The target was a HicB family antitoxin from a type II toxin-antitoxin system of Hyphomicrobiales bacteria, possibly a single domain of the full protein.

Target sequence: MRHFLAILEDAGPNHAVGVWFPDVPGCFSAGDTFDEALVNAREALASHLALLRSEGAALPSPRTIEELKRDSEVAGELKDYIVAAVDYDEAAISEAAE

The binder was an antibody Fv with a heavy chain (HC) and a light chain (LC). Residues are numbered sequentially along each chain, and those without an HC or LC label belong to the target.

Starting design: VH: QVQLQQSGAELVRPGTSVKISCKASGYTFTNYTMGWVKQRPGHGLEWIGDIYPGKGSTNYNEKFKGKATLTADTSSSTAYMQLSSLTSEDSAVYFCATLTTTGDYWGQGTTLTVSS VL: DIQMTQSSSSFSVSLGDRTTITCKASEDVDYDVAWFQQKPGNAPRLLISGASYLQTGVPSRFSGSGSGKDYTLSITSLQTEDVATYYCQQYDSLPWTFGGGTKLEIK

Backbone model:
């Protein structure tokens, strides 16, 4: 089981929690709570990777937290927001793409 | 294997502009931020800024705003840095660099000489 | 901007000796320190990130340590190929900044 790191952006108690993936451009999700946002993020990640595979695109490779800290595009968000590891099943992604 | 191939040395006159290229291969260019670093003898290394080619978003060291402009051409996997209004203080070696999942990679450097 | 200070610009050391290079930040950088090696005519090479995480392919005689504002790079059993200039870098807050460098020379 592999994972991508996700940024969970909480805009306050009356706003959805947004989720994006530094290493999976274009993959987003949201939820009314952190738990809901994480559940939705897992589904969004799996669907996005399956789409990339079905299009013959190379799948992105995840970076570690230490590698992301050295990326100025991401470093500020890593300090400001909650970071979560979102698992995906590489074998299931390959099957879905068929 | 990851490679960053920079354009060749430049000898230019003060007040002109120059555009240095950094062609990437061996990884997905749009997924990783490309940074630029200046090195002058006796002044060490300075971070100029970086560009995320997937969005075209940039971060600049305030010291280089107005001096450096970072762009990327995703179709050719090439990052560019334009330096404007050149003075002798811009004479340096310039490096592009990126951090991928397999490591930290640097171009070979481009020497810029600004001389009247 | 966070300043990174390497108090020694050069060291003369004997082969096989242990050497330490120091780097002091003007503010707490919370382990967000990298160390680079650069030989003449070459680009810098990342040796250590996160103050102490040795990069793949870097000999184990290199190590890093430190906390807060004070960081060190250590080289045990110095080899001829370790003759180079060493730079620290902080990546705790933008702009990223480098130390002035420390050149190692053989006695």
């Amino acid at each position: 089981m592999r994972h991508f790191l996700a940024i969970l952006e909480d805009a306050g108690p009356n706003h959805a929690v947004g989720v994006w993936f530094p290493d999976v451009p274009g993959c987003f999700s949201a939820g009314d709570t952190f738990d809901e946002a994480l559940v939705n993020a897992r589904e969004a990640l799996a669907s996005h990777l399956a789409l990339l595979r079905s299009e013959g695109a190379a799948l992105p490779s995840p970076r570690t937290i230490e590698e992301l800290k050295r990326d100025s595009e991401v470093a500020g968000e890593l300090k400001d927001y909650i970071v979560a590891a979102v698992d995906y099943d590489e074998a299931a992604i390959s099957e879905a793409a068929e | 294997q990851v490679q960053l191939q920079q354009s060749g040395a430049e000898l230019v006159r003060p007040g002109t502009s120059v555009k240095i290229s950094c062609k990437a291969s061996g990884y997905t260019f749009t997924n990783y931020t490309m940074g630029w670093v200046k090195q002058r003898p006796g002044h060490g290394l300075e971070w100029i800024g970086d560009i995320y080619p997937g969005k075209g978003s940039t971060n600049y060291n305030e010291k280089f705003k107005g001096k450096a402009t970072l762009t990327a051409d995703t179709s050719s996997s090439t990052a560019y840095m334009q330096l404007s209004s050149l003075t002798s203080e811009d004479s340096a070696v310039y490096f592009c660099a990126t951090l991928t999942t397999t490591g930290d990679y640097w171009g070979q450097g481009t020497t810029l000489t600004v001389s009247s | 901007d966070i300043q990174m200070t390497q108090s020694s610009s050069s060291f003369s050391v004997s082969l096989g000796d242990r050497t330490t290079i120091t780097c002091k930040a003007s503010e707490d950088v919370d382990y967000d320190v990298a160390w680079f090696q650069q030989k003449p005519g070459n680009a810098p090479r990342l040796l250590i990130s996160g103050a102490s995480y040795l990069q793949t392919g870097v000999p184990s005689r290199f190590s890093g340590s430190g906390s807060g504002k004070d960081y060190t790079l250590s080289i045990t059993s110095l080899q001829t190929e370790d003759v180079a200039t060493y730079y620290c870098q902080q990546y705790d807050s933008l702009p990223w900044t480098f130390g002035g460098g420390t050149k190692l020379e053989i006695k």

The site was a highly charged patch of helix and loop. E66, E67, K69, R70, A75 and K79 lay in helices, while P25, S61, P62, R63, D71, S72 and E73 lay in loops. All structures and binding effects described here were computed, and none was measured.

At the start, the HC faced mainly R63, E67 and the stretch from R70 to E73, while the LC reached E66, K69, R70, S72, A75 and K79. Each design was made from, and compared with, the best one so far, called the template.

## Design 1: LC Y91K

LC Y91, in CDR-L3, packed against K69 and R70. Replacing it with lysine was predicted to be severely damaging, and the substitution was dropped. No reliable binding pose emerged, so there were no new contacts to examine. An aromatic ring can lie along the long side chains of lysine and arginine, and the substitution probably lost that fit while bringing a positive charge close to two others.

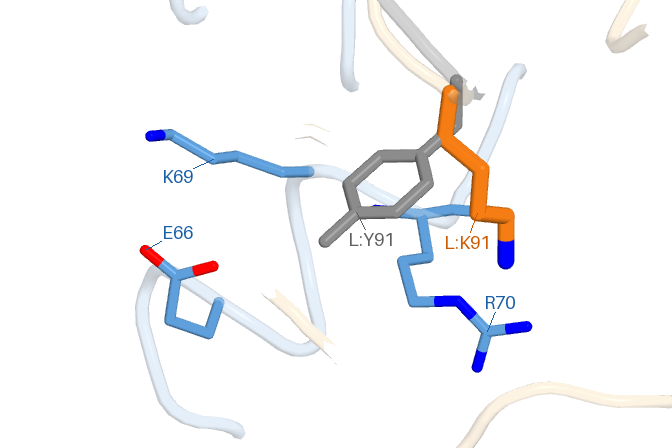
LC Y91K is overlaid on the template's pose near E66, K69 and R70, with the old side chain in gray, the new one in orange and target residues in blue. In every panel, a dashed line is a polar contact in that particular model; the text goes by what most predictions agree on, which may be fewer bonds.

## Design 2: LC Y91W and LC L94N

The tyrosine against K69 and R70 became tryptophan, and LC L94, which rested on S72, became asparagine. This pair was predicted to be highly damaging and was discarded. The complex could not be modelled with confidence. Tryptophan may have been too bulky for the tyrosine's space, but the polar replacement for leucine could also have been responsible.

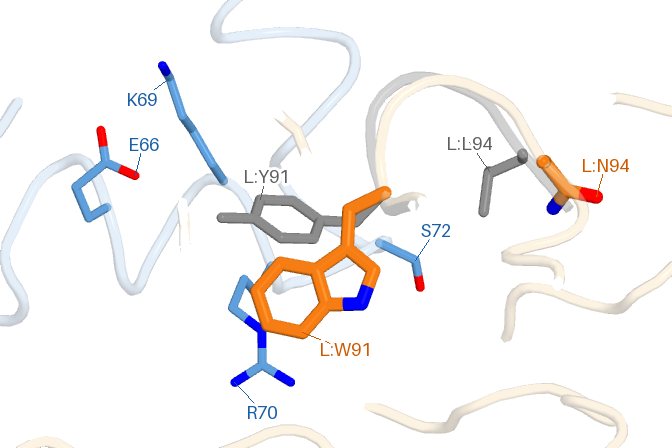
LC Y91W and LC L94N are overlaid on the template's pose, with E66, K69, R70 and S72.

## Design 3: HC Y52H and LC D92Y

HC Y52, in CDR-H2, packed against E73. LC D92, in CDR-L3, held K79 through a salt bridge and a backbone hydrogen bond. Changing them to histidine and tyrosine, respectively, was predicted to be advantageous, and this design became the template.

HC H52 still lay against E73, and LC Y92 kept the backbone bond. The salt bridge disappeared, as did a hydrogen bond from HC N59 to S72, so the contacts do not readily explain the gain. A smaller polar ring may have suited E73, but neither substitution was tested alone.

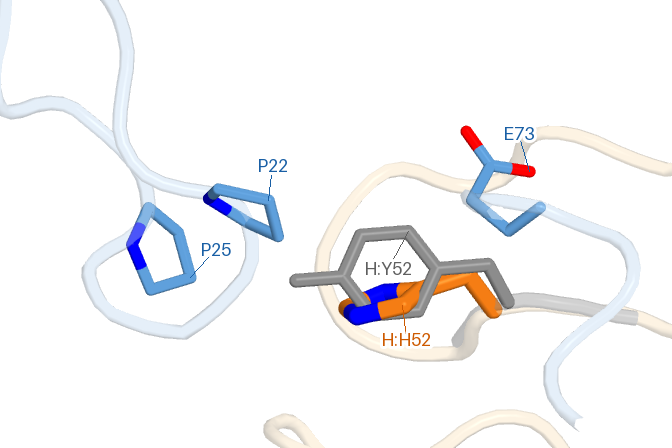
HC Y52H is shown with P22, P25 and E73.

## Design 4: HC D50S

HC D50, in CDR-H2, formed a hydrogen bond with S72. A serine here was predicted to be advantageous and was carried forward. It preserved that bond, while HC K55 came to rest against E73 and LC L94 drew away from S72. Because S72 sits between the acidic D71 and E73, a neutral hydroxyl probably supplied the hydrogen bond without the cost of another negative charge.

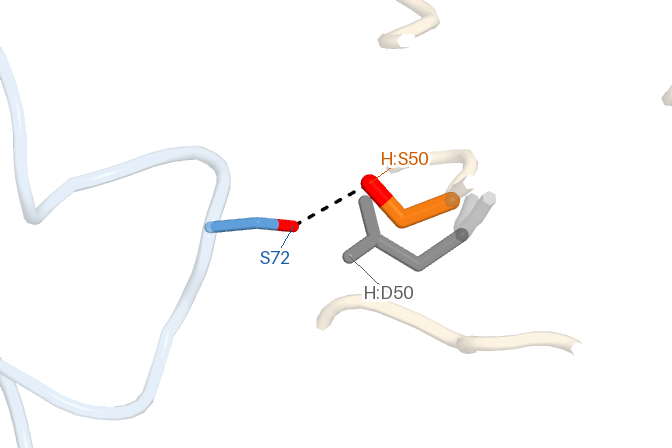
HC D50S is shown with S72.

## Design 5: HC N59H and HC L99K

HC N59 now only grazed S72 and E73. HC L99, in CDR-H3, packed against E67 and made a backbone hydrogen bond to R63. Introducing histidine at the first position and lysine at the second was predicted to be severely damaging, so the template stayed. No dependable pose was found. Although lysine might seem a good partner for E67, this position was also near R70, which may have repelled it. An effect of the histidine could not be excluded.

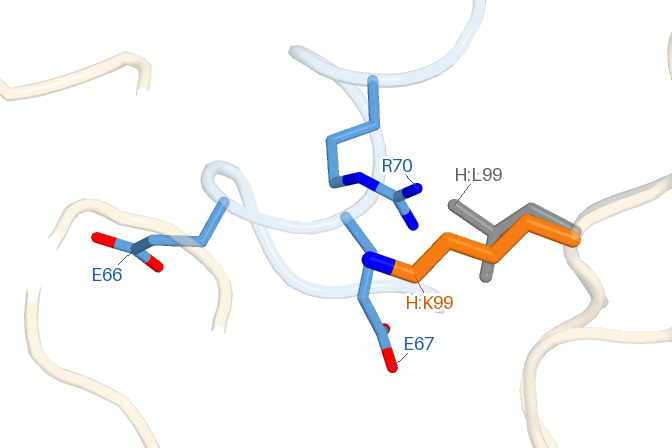
HC L99K is overlaid on the template's pose, with E66, E67 and R70.

## Design 6: HC N59Q and LC W96Y

HC N59, at the fringe of S72 and E73, was lengthened to glutamine, and LC W96, which lay against S72 and A75 from CDR-L3, became tyrosine. The combination was predicted to be damaging and was not kept.

HC Q59 reached the backbone of S72 with a hydrogen bond, while LC Y96 touched S72 but no longer A75. HC T33 also replaced HC K55 in packing against E73. The smaller ring may have covered the surface less well without offering anything in return, although either substitution could have caused the decline.

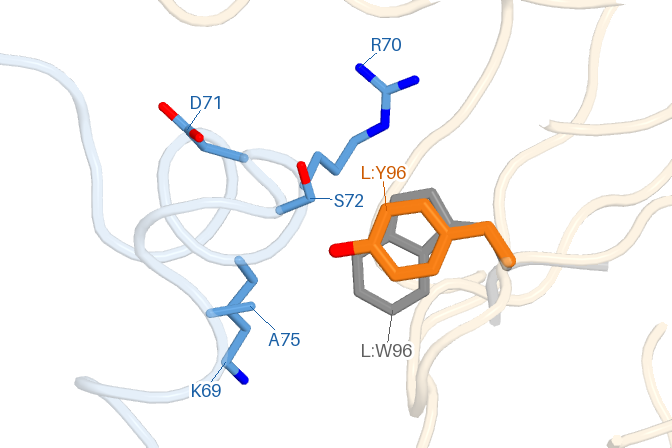
LC W96Y is shown with K69, R70, D71, S72 and A75.

## Design 7: LC Y92K and LC W96Q

LC Y92, which packed against K79 and bonded to it through the backbone, became lysine. LC W96, against S72 and A75, became glutamine. Together they were predicted to be tolerated, and with no clear gain the template was retained.

LC K92 kept the backbone bond, which needs no particular side chain. LC Q96 traded the ring's packing for a hydrogen bond to the backbone of R70. E73 gained hydrogen bonds from HC S50 and HC K55, and packed against HC T33 instead of HC K55. These polar contacts may have offset the loss of two aromatic rings.

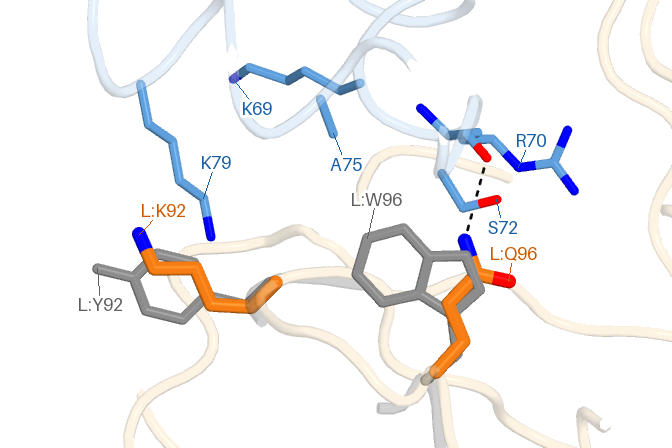
LC W96Q and LC Y92K are shown with K69, R70, S72, A75 and K79.

## Design 8: HC D104N

HC D104, in CDR-H3, formed a salt bridge with R70. Asparagine, similar in shape but uncharged, was predicted to be damaging and was rejected. It made only marginal contact with R70. Since little but the charge had changed, this was good evidence that the arginine favored an acidic partner here.

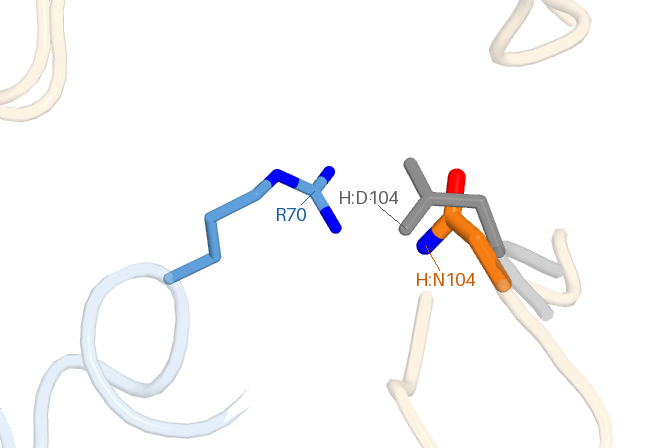
HC D104N is shown with R70.

## Design 9: HC K55N and LC L94I

HC K55, in CDR-H2, lay against E73 and formed a salt bridge with it, whereas LC L94 only brushed S72. Their replacement by asparagine and isoleucine, respectively, was predicted to be highly damaging, and neither was kept. The binder had no convincing pose. Asparagine lacks the reach and charge to pair with E73 as lysine did, but isoleucine branches close to the backbone and might have disturbed CDR-L3.

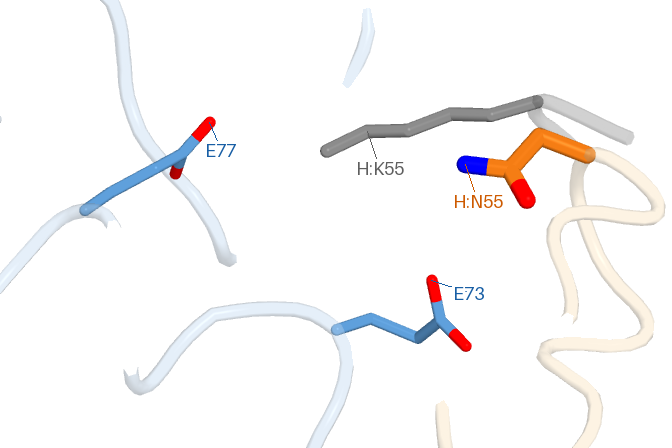
HC K55N is shown with E73 and E77.

## Design 10: HC S57L and LC D32S

HC S57, in CDR-H2, gave a hydrogen bond to E73, and LC D32, in CDR-L1, formed a salt bridge with K69. Leucine at the HC position and serine at the LC position were predicted to be severely damaging as a pair, leaving the template unchanged. The pose was too uncertain to interpret. Leucine cannot hydrogen-bond through its side chain and serine cannot form a salt bridge, so the design presumably gave up a contact on each chain.

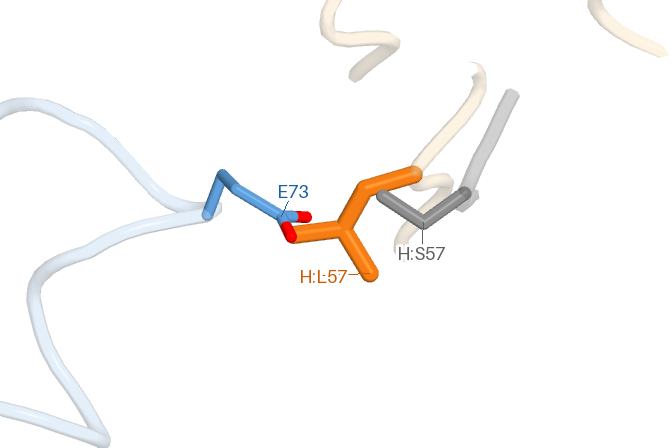
HC S57L is overlaid on the template's pose, with E73.

## Design 11: HC T101V and LC D32N

HC T101, in CDR-H3, nestled against S61, P62 and R63 and was changed to valine. LC D32, the partner of K69, became asparagine. Both substitutions preserved shape, yet the design was predicted to be highly damaging and was set aside. No trustworthy pose was obtained. The loss of the threonine hydroxyl, the aspartate charge or both may have mattered.

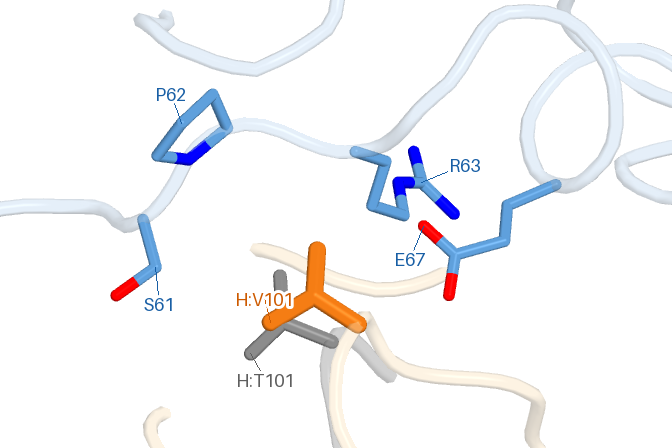
HC T101V is overlaid on the template's pose, with S61, P62, R63 and E67.

## Design 12: LC G50S

LC G50, in CDR-L2, had no consistent contact with the target. Serine was predicted to be tolerated, though it was not adopted. It formed a hydrogen bond with E66, but LC Y53 stopped packing against that residue. Elsewhere, HC W47 met S72, HC S50 bonded to E73, and HC T33 took over from HC K55 against E73. The design seemed to exchange contacts without improving the overall fit.

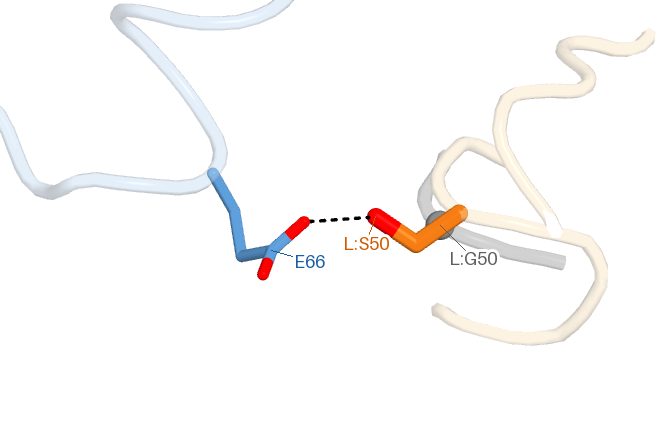
LC G50S is shown with E66.

## Design 13: LC D32W

LC D32 was changed on its own, from the aspartate paired with K69 to tryptophan. This was predicted to be tolerated, with no advantage over the template, which stayed. The broad ring spread across K69, A75 and K79, probably compensating for the lost salt bridge. The charge was therefore replaceable. Serine and asparagine could not have offered such packing, although their partner substitutions may equally explain designs 10 and 11.

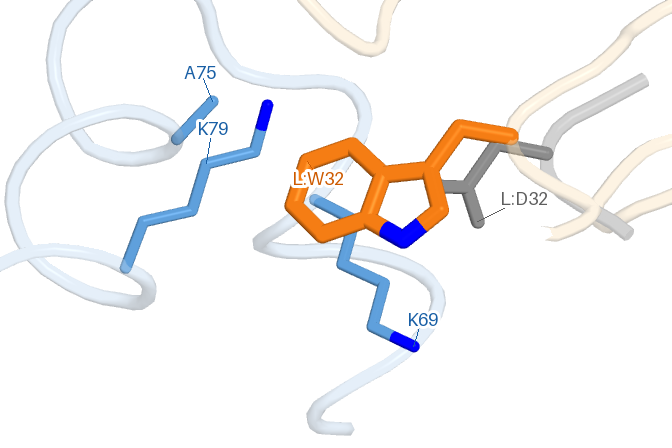
LC D32W is shown with K69, A75 and K79.

## Design 14: HC T33H

HC T33, in CDR-H1, formed a hydrogen bond with D71. Histidine in its place was predicted to be severely damaging and was abandoned. No well-defined complex resulted. Histidine can also donate a hydrogen bond, so the likely problem was geometry, with the ring too large or poorly angled for a spot that suited a short hydroxyl side chain.

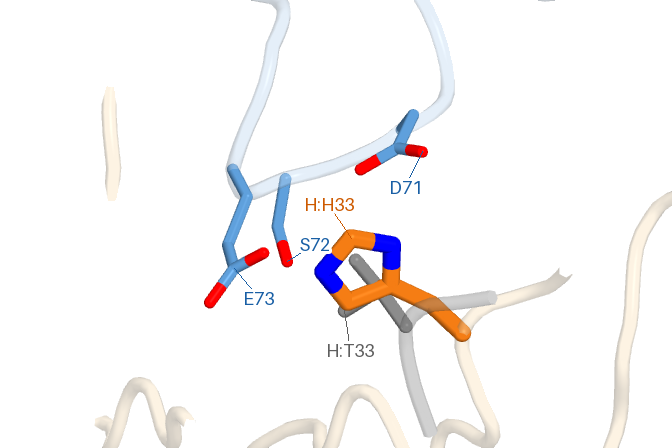
HC T33H is shown with D71, S72 and E73.

## Design 15: HC S57D and HC L99P

HC S57, hydrogen-bonded to E73, became aspartate. HC L99, which contacted E67 and bonded to R63 through the backbone, became proline. The pair was predicted to be tolerated and did not displace the template.

HC D57 placed a negative charge near E73, while HC P99 kept the backbone bond and packed against D71. E73 lost its packing with HC K55 but gained contact with HC T33 and hydrogen bonds with HC S50 and HC N59, which may have balanced the repulsion. Neither original side chain appeared indispensable.

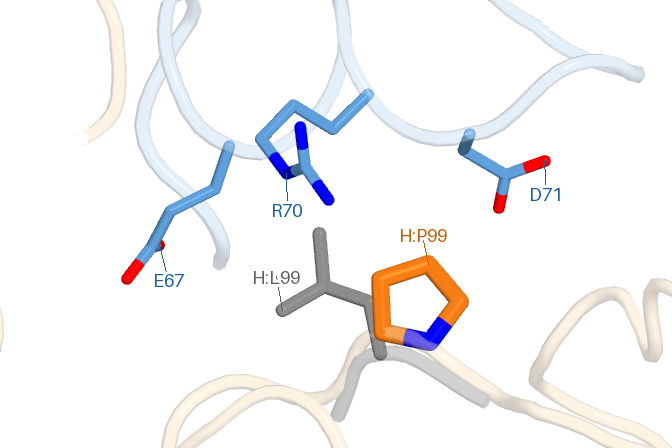
HC L99P is shown with E67, R70 and D71.

## Design 16: HC L99D and HC D104E

HC L99, beside E67 and R63, became aspartate, and HC D104, the salt-bridge partner of R70, became glutamate. These substitutions were predicted to be advantageous, and both entered the template.

HC D99 and HC E104 each formed a salt bridge with R70, and LC Q89 added a hydrogen bond to it. The leucine's contacts were lost, along with one between HC N31 and P25. Arginine can engage several acceptors at once, and surrounding it probably outweighed those losses. This agreed with the cost of neutralizing HC D104, though the two substitutions' contributions were not separated.

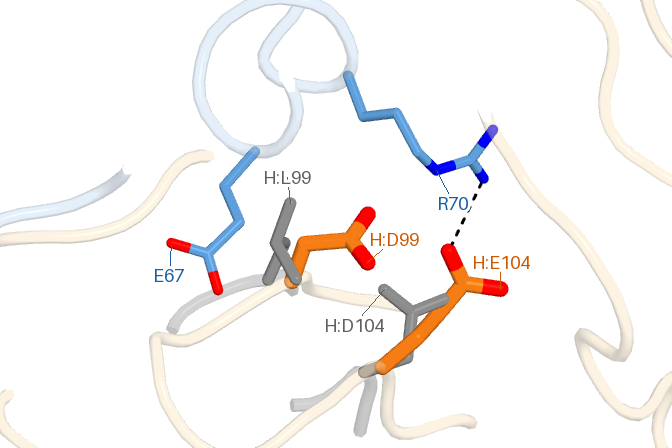
HC L99D and HC D104E are shown with E67 and R70.

## Design 17: LC G50S

LC G50 still lacked a steady target contact, and serine was tried there in the new template. The substitution was again predicted to be tolerated and was left out. LC S50 bonded to E66, and HC S50 and HC N59 gained hydrogen bonds to E73, but the salt bridge from HC K55 to E73 was lost. As before, the gains and losses apparently cancelled.

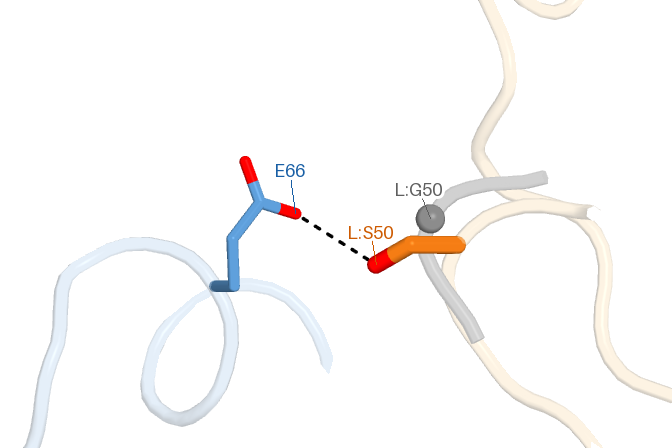
LC G50S is shown beside E66.

## The best design

Design 16 was the best overall, carrying HC D50S, HC Y52H, HC L99D, HC D104E and LC D92Y. It was predicted to be strongly advantageous relative to the start, although its modelled interface was only moderately certain.

Final design: VH: QVQLQQSGAELVRPGTSVKISCKASGYTFTNYTMGWVKQRPGHGLEWIGSIHPGKGSTNYNEKFKGKATLTADTSSSTAYMQLSSLTSEDSAVYFCATDTTTGEYWGQGTTLTVSS VL: DIQMTQSSSSFSVSLGDRTTITCKASEDVDYDVAWFQQKPGNAPRLLISGASYLQTGVPSRFSGSGSGKDYTLSITSLQTEDVATYYCQQYYSLPWTFGGGTKLEIK

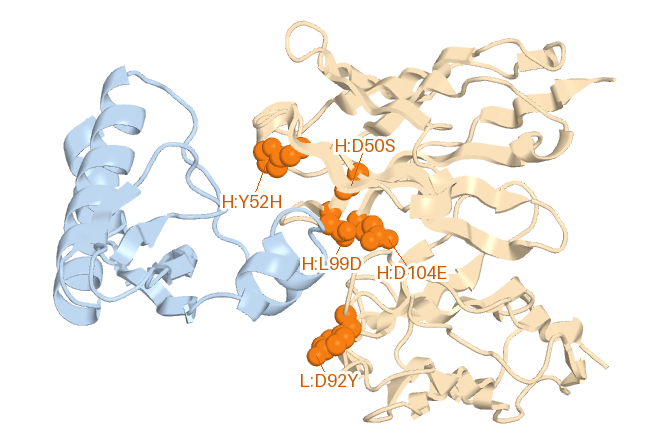
The whole final complex is shown with the target in pale blue, the binder in pale orange and the side chains that differ from the start as orange spheres.

## What the target wants

The predictions favored an interface built around R70, with acidic side chains at HC 99 and HC 104, a hydrogen bond from LC Q89, and packing from LC Y91 and LC L46. Along D71, S72 and E73, they favored small neutral hydroxyls at HC 33 and HC 50. HC H52, HC K55 and HC S57 completed the contacts with E73, although that residue accepted several arrangements of partners.

Around these, HC Y32 and HC T101 lay against R63, LC Y53 against E66, and LC W96 against S72 and A75. K69 accepted either a salt bridge or broad aromatic packing from LC 32, and the backbone bond from LC 92 to K79 persisted with very different side chains.

The clearest things to avoid, according to the predictions, were lysine at LC 91, histidine at HC 33, loss of the charge at HC 104 and a return to aspartate at HC 50. Lysine at HC 99, substitutions at LC 94 and small neutral residues at LC 32 also warranted caution, though they were tested only in pairs. An extra hydrogen bond to E66 brought no predicted benefit.